A nanobody against a cytochrome c domain protein

How does a binder grip a surface where acidic side chains, scattered basic ones and oily groups lie side by side on helices and loops? Covering a nonpolar group is usually favorable, but a polar group stripped of water needs a new partner. That is the problem posed by our target, a cytochrome c domain-containing protein from Pseudomonadota.

Here is the target sequence: MKLFARTAFAAALLGSASFAGSIAPSDVQFGESGEIQASLTGVAGDAANGRKLFMNRKKGNCLACHVNTEMSEQTFHGEVGPELDGVADRYETEGLRGILVNSKMMFEGTIMPAFYKDAGYNRTLKKFIGKTILEAQEVEDVLAYLLTLKE

Our binder, a 124-residue nanobody, starts as: QVQLVESGGGLVQTGDSLRLSCAASGRTFGFYAMGWFRQAPGKERELVAAIGIGKGRTYYADFAKGRFTISRDNAKNMLYLRMSSLKPEDTAVYYCAATNSERDYLSEEKYKYWGQGTQVTVSS

A model of the two together, with the target as the first chain:
């Protein structure tokens, strides 16, 4: 039973540039300013899905704190955080990825949730390891959507 | 919106040090990149130093490197410029400015919010 898990993991890891796997939350590498250079998955984000995730109250829930005029069909936009209109013209892709994954790496004291941080702050509960608000590809999808928000 | 007020300017002698301060309005200070600009009589305004959004990277113009230090205190909504080894060429009005562009915070045209300026005069 225990030997089967080793074989699957060992076979998958040698071709990182061509591999479609995702970077685990604990393996994410942040730059000094909180930016993330690498795609979490190596797969292009789906902006249409990112848009849905942005407003989904159980996922991004971004309208709770951010104004976004591209979503004028949504009746309420919170103003706790900065407006997201034109955000693609104000931030690099790598900065936005870092903010989505864990905004505290760029903004000390922010109340914005870390969307791709392992809930394993309480590591004694092993069955919750790897649970994040957004999955790795969902982060890339929201990022792709944000990159459409130009002035 | 943000309002900016500079202070700490004055008349000093060559070789002296000064610290300029810039008080910003509001808790949103941390969402802005900040810059110090200066304009001497008859000259174009020029960037002295800038600091990015959040923990922010710093930039210094060549004439400022090694003599000037930009810093920010987001909890107090303060921007600072420590100037040392001052020269008569540093005589100018110094401006605090803010931009919401992390990408282009070295570009003066991106700065939408400006203070009224504080005079620094360096005599021989």
């Amino acid at each position: 039973m225990k030997l089967f898990a080793r074989t699957a993991f060992a076979a998958a890891l040698l071709g990182s540039a061509s591999f479609a796997g995702s970077i685990a939350p604990s393996d994410v590498q942040f730059g000094e300013s909180g930016e993330i250079q690498a795609s979490l998955t190596g797969v292009a984000g789906d902006a249409a899905n990112g848009r849905k995730l942005f407003m989904n109250r159980k996922k991004g829930n971004c309208l709770a704190c951010h104004v976004n005029t591209e979503m004028s069909e949504q009746t309420f936009h919170g103003e706790v955080g900065p407006e997201l209109d034109g955000v693609a013209d104000r931030y690099e892709t790598e900065g936005l990825r870092g903010i989505l994954v864990n905004s505290k790496m760029m903004f000390e004291g922010t109340i914005m949730p870390a969307f791709y941080k392992d809930a394993g702050y309480n590591r004694t509960l092993k069955k919750f390891i790897g649970k994040t608000i957004l999955e790795a590809q969902e982060v890339e999808d929201v990022l792709a959507y944000l990159l459409t928000l130009k002035e | 919106q943000v309002q900016l007020v500079e202070s700490g300017g004055g008349l000093v002698q060559t070789g002296d040090s000064l610290r300029l301060s810039c008080a910003a309005s509001g808790r949103t200070f941390g969402f802005y990149a900040m810059g110090w600009f200066r304009q001497a009589p008859g000259k174009e305004r020029e960037l002295v130093a800038a600091i990015g959004i959040g923990k922010g990277r710093t930039y210094y113009a060549d004439f400022a490197k090694g003599r000037f230090t930009i810093s920010r205190d987001n909890a107090k909504n303060m921007l600072y410029l420590r100037m040392s080894s001052l020269k008569p060429e540093d005589t100018a009005v110094y401006y605090c400015a803010a931009t919401n562009s992390e990408r282009d915070y070295l570009s003066e045209e991106k700065y939408k919010y400006w203070g009224q300026g504080t005079q620094v005069t360096v005599s021989s």

Numbering runs sequentially along each chain, without an antibody scheme. Every structure and binding effect here is computed rather than measured. Each trial mutates the best design so far, which we call the parent sequence.

The first trial is R103G, in CDR3, and predicted affinity falls steeply. The arginine hydrogen bonds to the backbone of target A88 and Y91, lies against R90 and E92, and forms a salt bridge with E92, while its main chain pairs with that of R90. Glycine gives no reliable pose, suggesting that this side chain helps anchor the loop.

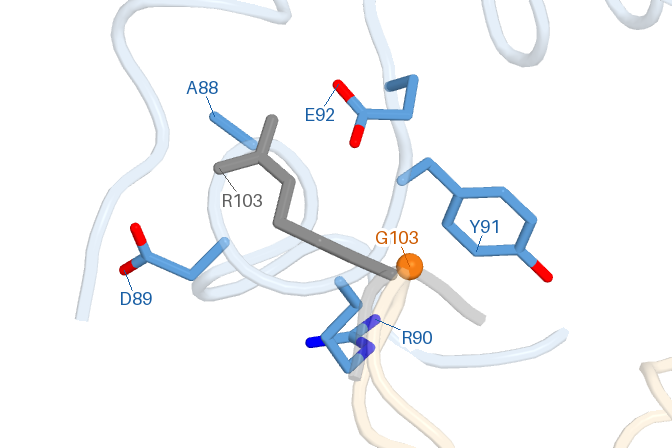
R103G is overlaid on the earlier pose near target A88 to E92, with the old side chain gray, the new residue orange and the target blue. The close-ups each come from a single predicted structure, whose polar contacts are dashed; the discussion ignores those that don't recur across predictions.

Next is G54A, in CDR2, which ranks far higher. Glycine only grazes target M106 and F107, whereas alanine rests against M106, and its methyl plausibly fills a small nonpolar gap. Binder K55 and R57 also gain contact with target S33, and binder F31 trades target F107 for G81. G54A enters the parent sequence.

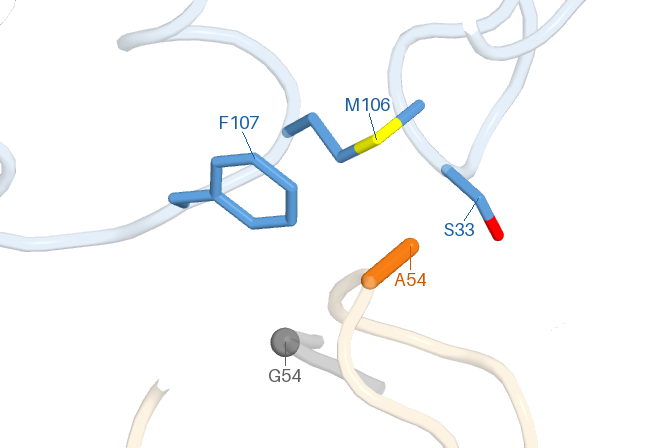
G54A is shown with target S33, M106 and F107.

With R103S, computed binding goes down sharply. In this parent, the arginine stretches along target D89 through E92. Serine still hydrogen bonds to the backbone of D89 and R90, but fits closely only against Y91. Hydrogen bonds alone apparently cannot replace the coverage of a long side chain.

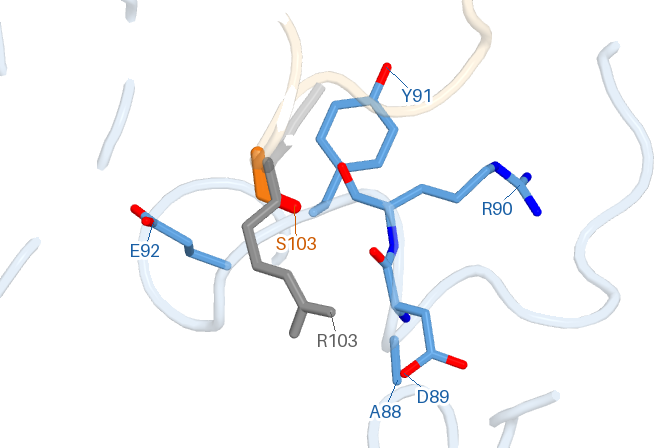
R103S is shown with target A88 to E92.

R103G, now tried alongside A54, greatly underperforms in silico. Where arginine lay along target D89 through E92, glycine again yields no trustworthy pose. The gain in CDR2 does not seem to make this CDR3 side chain dispensable.

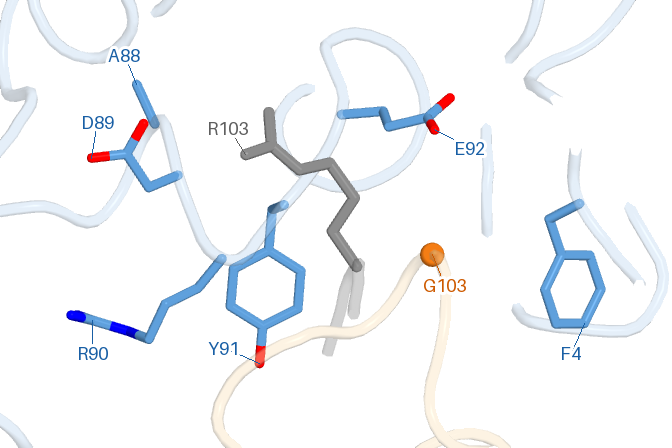
R103G is shown with target residues including A88 to E92.

S101R, in CDR3, is predicted to be neutral. Serine just brushes target D89 and R90. Arginine leans on D89, hydrogen bonds to its backbone and forms a salt bridge with target E151, while binder R27 pairs with target E83. The cost of desolvating and ordering these flexible groups may cancel the gain, and we keep serine.

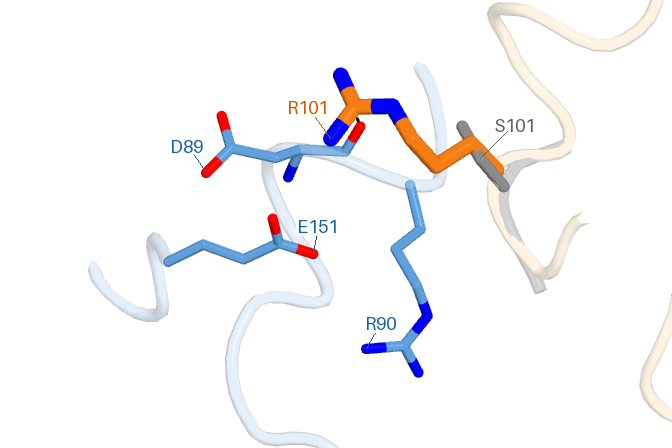
S101R is shown with target D89, R90 and E151.

In CDR2, R57L ranks far lower. The arginine rests against target S33, and with leucine the complex cannot be placed reliably. That modest contact hardly explains so large a loss, though removing positive charge near an acidic loop may contribute.

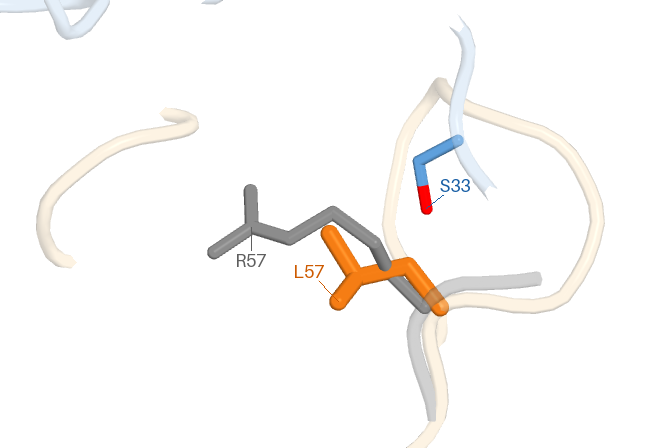
R57L is overlaid on the earlier pose beside target S33.

D104L, in CDR3, is predicted to be strongly deleterious. The aspartate scarcely reaches target D89, yet leucine leaves no dependable pose. The contacts do not account for this; perhaps aspartate supports the shape of its own loop.

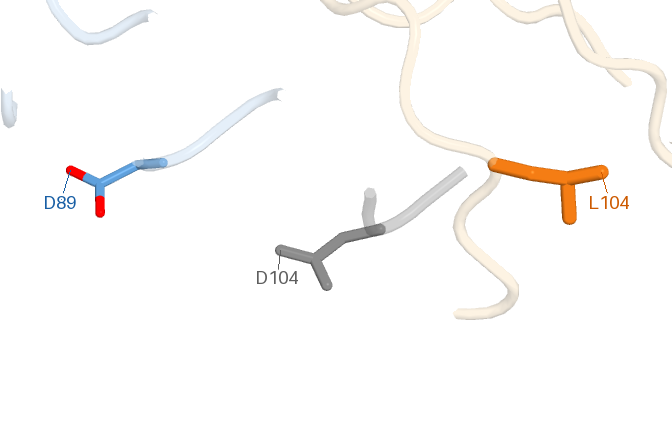
D104L is overlaid on the earlier pose beside target D89.

For S101N, predicted affinity is about unchanged. Asparagine settles against target R90, which serine only skims, and binder R103 gains a hydrogen bond to the backbone of target Y91. Again, extra contact brings no clear advantage, and the parent sequence stands.

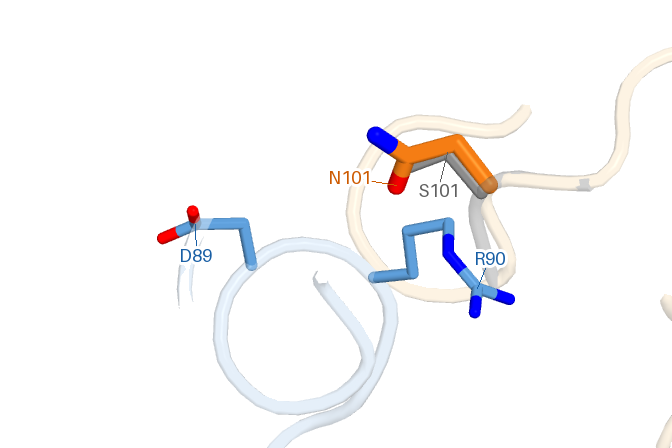
S101N is shown with target D89 and R90.

Turning to CDR1, R27L ranks about level with the parent sequence. Arginine has only a glancing contact with target E79, and leucine makes no lasting contact at all. There seems to be little to lose here, and the mutation is not kept.

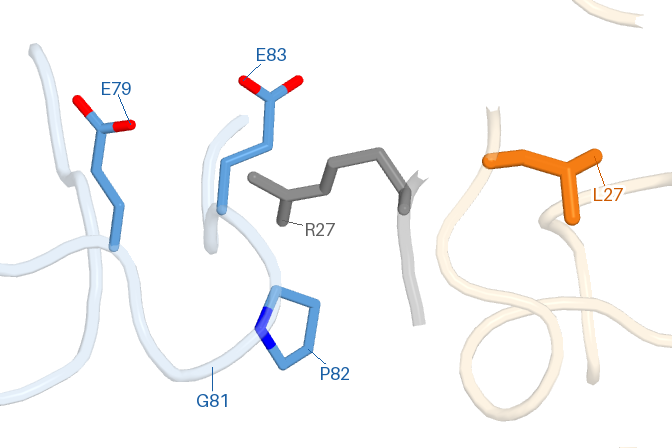
R27L is shown with target E79, G81, P82 and E83.

K55Y, in CDR2, leaves computed binding about where it was. Both residues use their main chain to hydrogen bond with target S33 and the backbone of M106, which may explain the tolerance. Tyrosine adds contact with M106, and binder R27 forms a salt bridge with target E83, without evident benefit. Lysine stays.

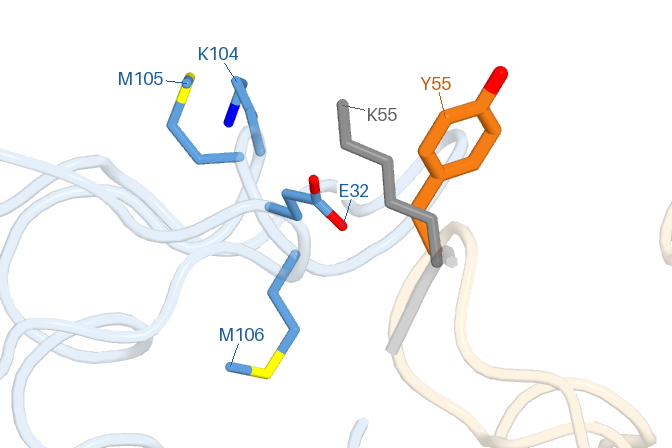
K55Y is shown with target E32, K104, M105 and M106.

R27W is predicted to be neutral. Arginine grazes target E79, and tryptophan, for all its size, does no more than graze E79 and V80. This position appears to lie at the rim of the interface, and we retain arginine.

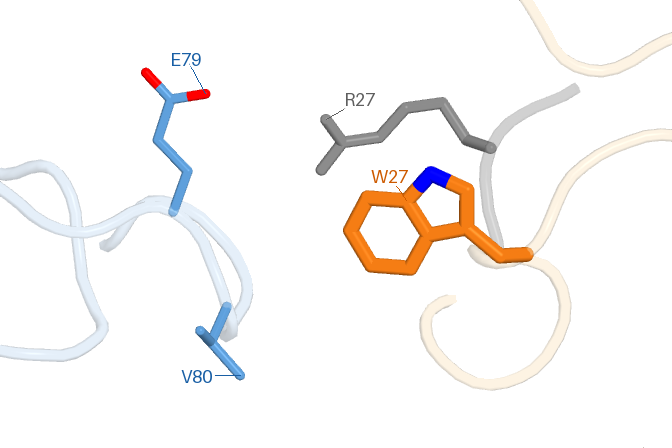
R27W is shown with target E79 and V80, with the old binder overlaid on the new pose.

The next trial combines F31L in CDR1 with G56H in CDR2, and it underperforms in silico. Phenylalanine covers target G81 and P82, but leucine keeps only P82. Where glycine skimmed target S33, histidine meets E32 and hydrogen bonds to its backbone. Binder I53 and A54 gain contact with target Y91 and S33, respectively, but binder K55 loses its main-chain hydrogen bonds. Either mutation could be responsible.

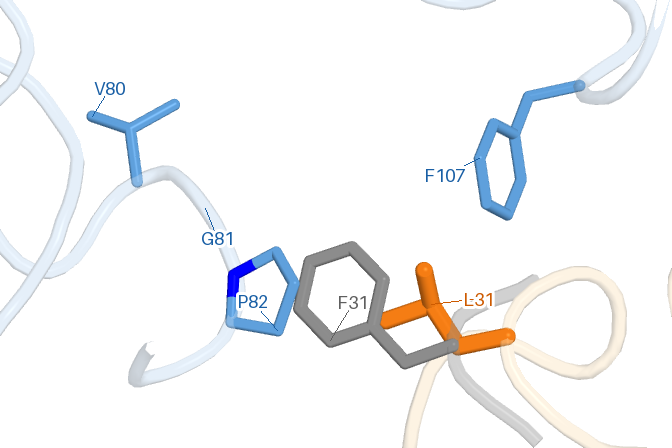
F31L is shown with target V80, G81, P82 and F107.

With F31M and S101A together, predicted affinity falls a long way. Methionine holds target P82 but loses G81, alanine retains only a faint touch on target R90, and the binder shifts its pose. We cannot separate the two mutations' effects.

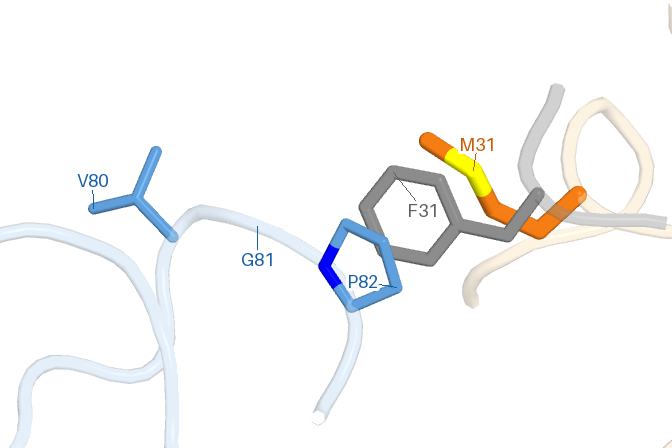
F31M is shown with target V80, G81 and P82.

F31I paired with A54Q ranks far lower. Isoleucine likewise keeps target P82 and loses G81. Glutamine lies against target M106 as alanine did, and binder K55 gains a hydrogen bond to the backbone of target M105. Losing the ring may hurt, as may placing a larger, polar group beside methionine, but neither is isolated here.

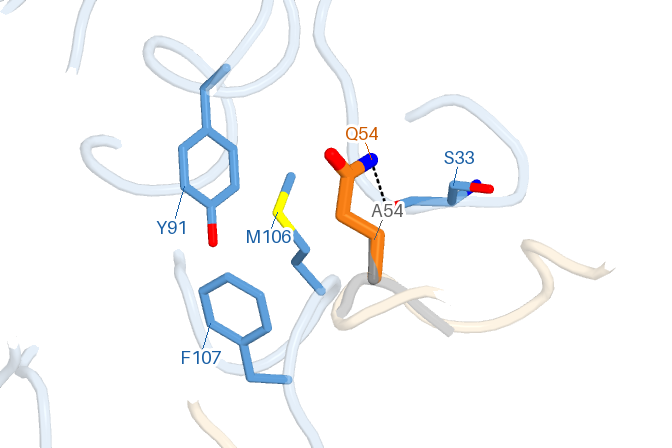
A54Q is shown with target S33, Y91, M106 and F107.

F31W, on its own, outperforms the parent sequence in silico. Both rings sit on target G81 and P82, so the partners are unchanged. Glycine leaves the backbone accessible and proline often stacks well against aromatics, so the broader indole may cover this patch more fully. We carry W31 forward with A54.

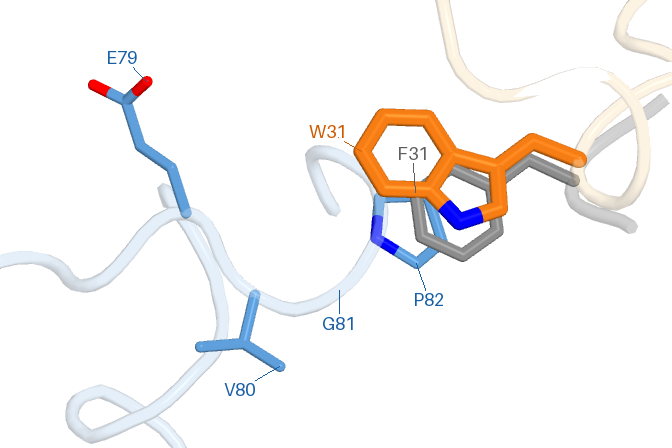
F31W is shown with target E79 to P82.

Now comes W31L, and computed binding goes down. Leucine keeps target P82 and reaches F107, but gives up G81. Binder I53, A54 and R103 pick up contacts, while K55 loses its backbone pairing with target M106. This single mutation supports the inference that position 31 prefers a broad, flat ring to an aliphatic side chain.

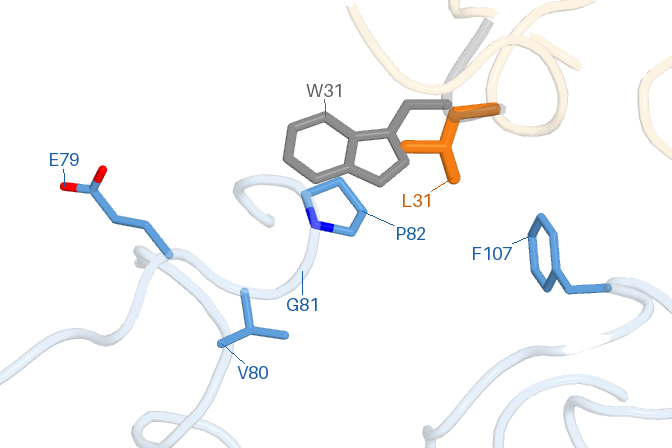
W31L is shown with target E79 to P82 and F107.

With N100R and R103K, both in CDR3, predicted affinity rises. Arginine at 100 keeps the asparagine's contact with target R90 and adds a salt bridge to target E83, which may offset the nearby like charge of R90. Lysine at 103 loses the arginine's contacts with target D89, including a salt bridge, but preserves the hydrogen bonds to A88 and R90 and lies along R90, Y91 and E92. The credit belongs to the pair, and both are kept.

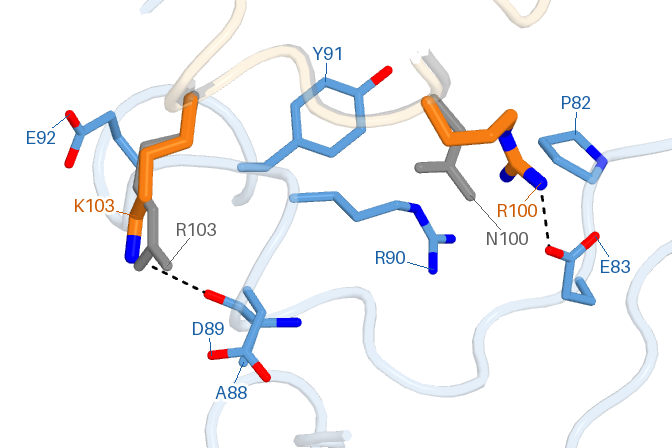
N100R and R103K are shown with target P82, E83 and A88 to E92.

The best design overall therefore carries F31W, G54A, N100R and R103K. It ranks far higher than the start, and its interface is predicted with confidence.

Its sequence is: QVQLVESGGGLVQTGDSLRLSCAASGRTFGWYAMGWFRQAPGKERELVAAIGIAKGRTYYADFAKGRFTISRDNAKNMLYLRMSSLKPEDTAVYYCAATRSEKDYLSEEKYKYWGQGTQVTVSS

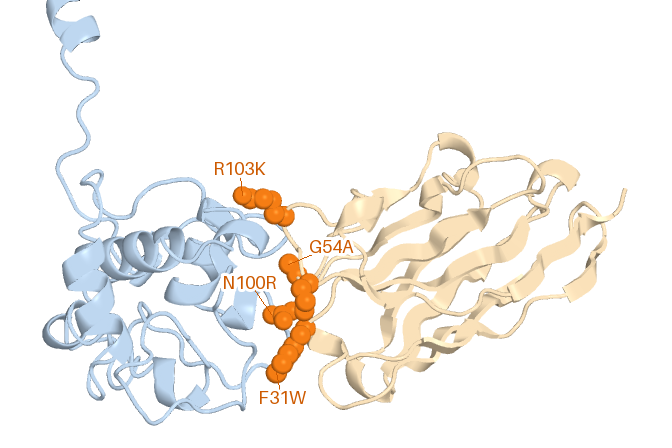
The final complex shows the target in pale blue and the binder in pale orange, with the mutated side chains as orange spheres.

So what does this target want from a binder? In CDR1, the predictions favor a broad aromatic at 31, tryptophan above the others tried, over target G81 and P82. In CDR2, they favor a small nonpolar alanine at 54 against target M106, with binder I53 beside target F107 and the main chain at 55 bonded to target S33 and M106. In CDR3, they favor a long, positive side chain at 103 along target R90 to E92, with the backbone of binder 102 and 103 paired to that of target R90. Lysine at 103 is supported only in company with arginine at 100, which reaches target E83.

The predictions argue against shortening 103, putting leucine at 31, or replacing binder R57 or D104 with leucine, however slight their contacts look. Methionine or isoleucine at 31, glutamine at 54 and histidine at 56 are suspect, though they rank lower only in paired mutations. Binder positions 27, 55 and 101 tolerate the single substitutions tried, but added contacts there bring no clear gain in predicted affinity.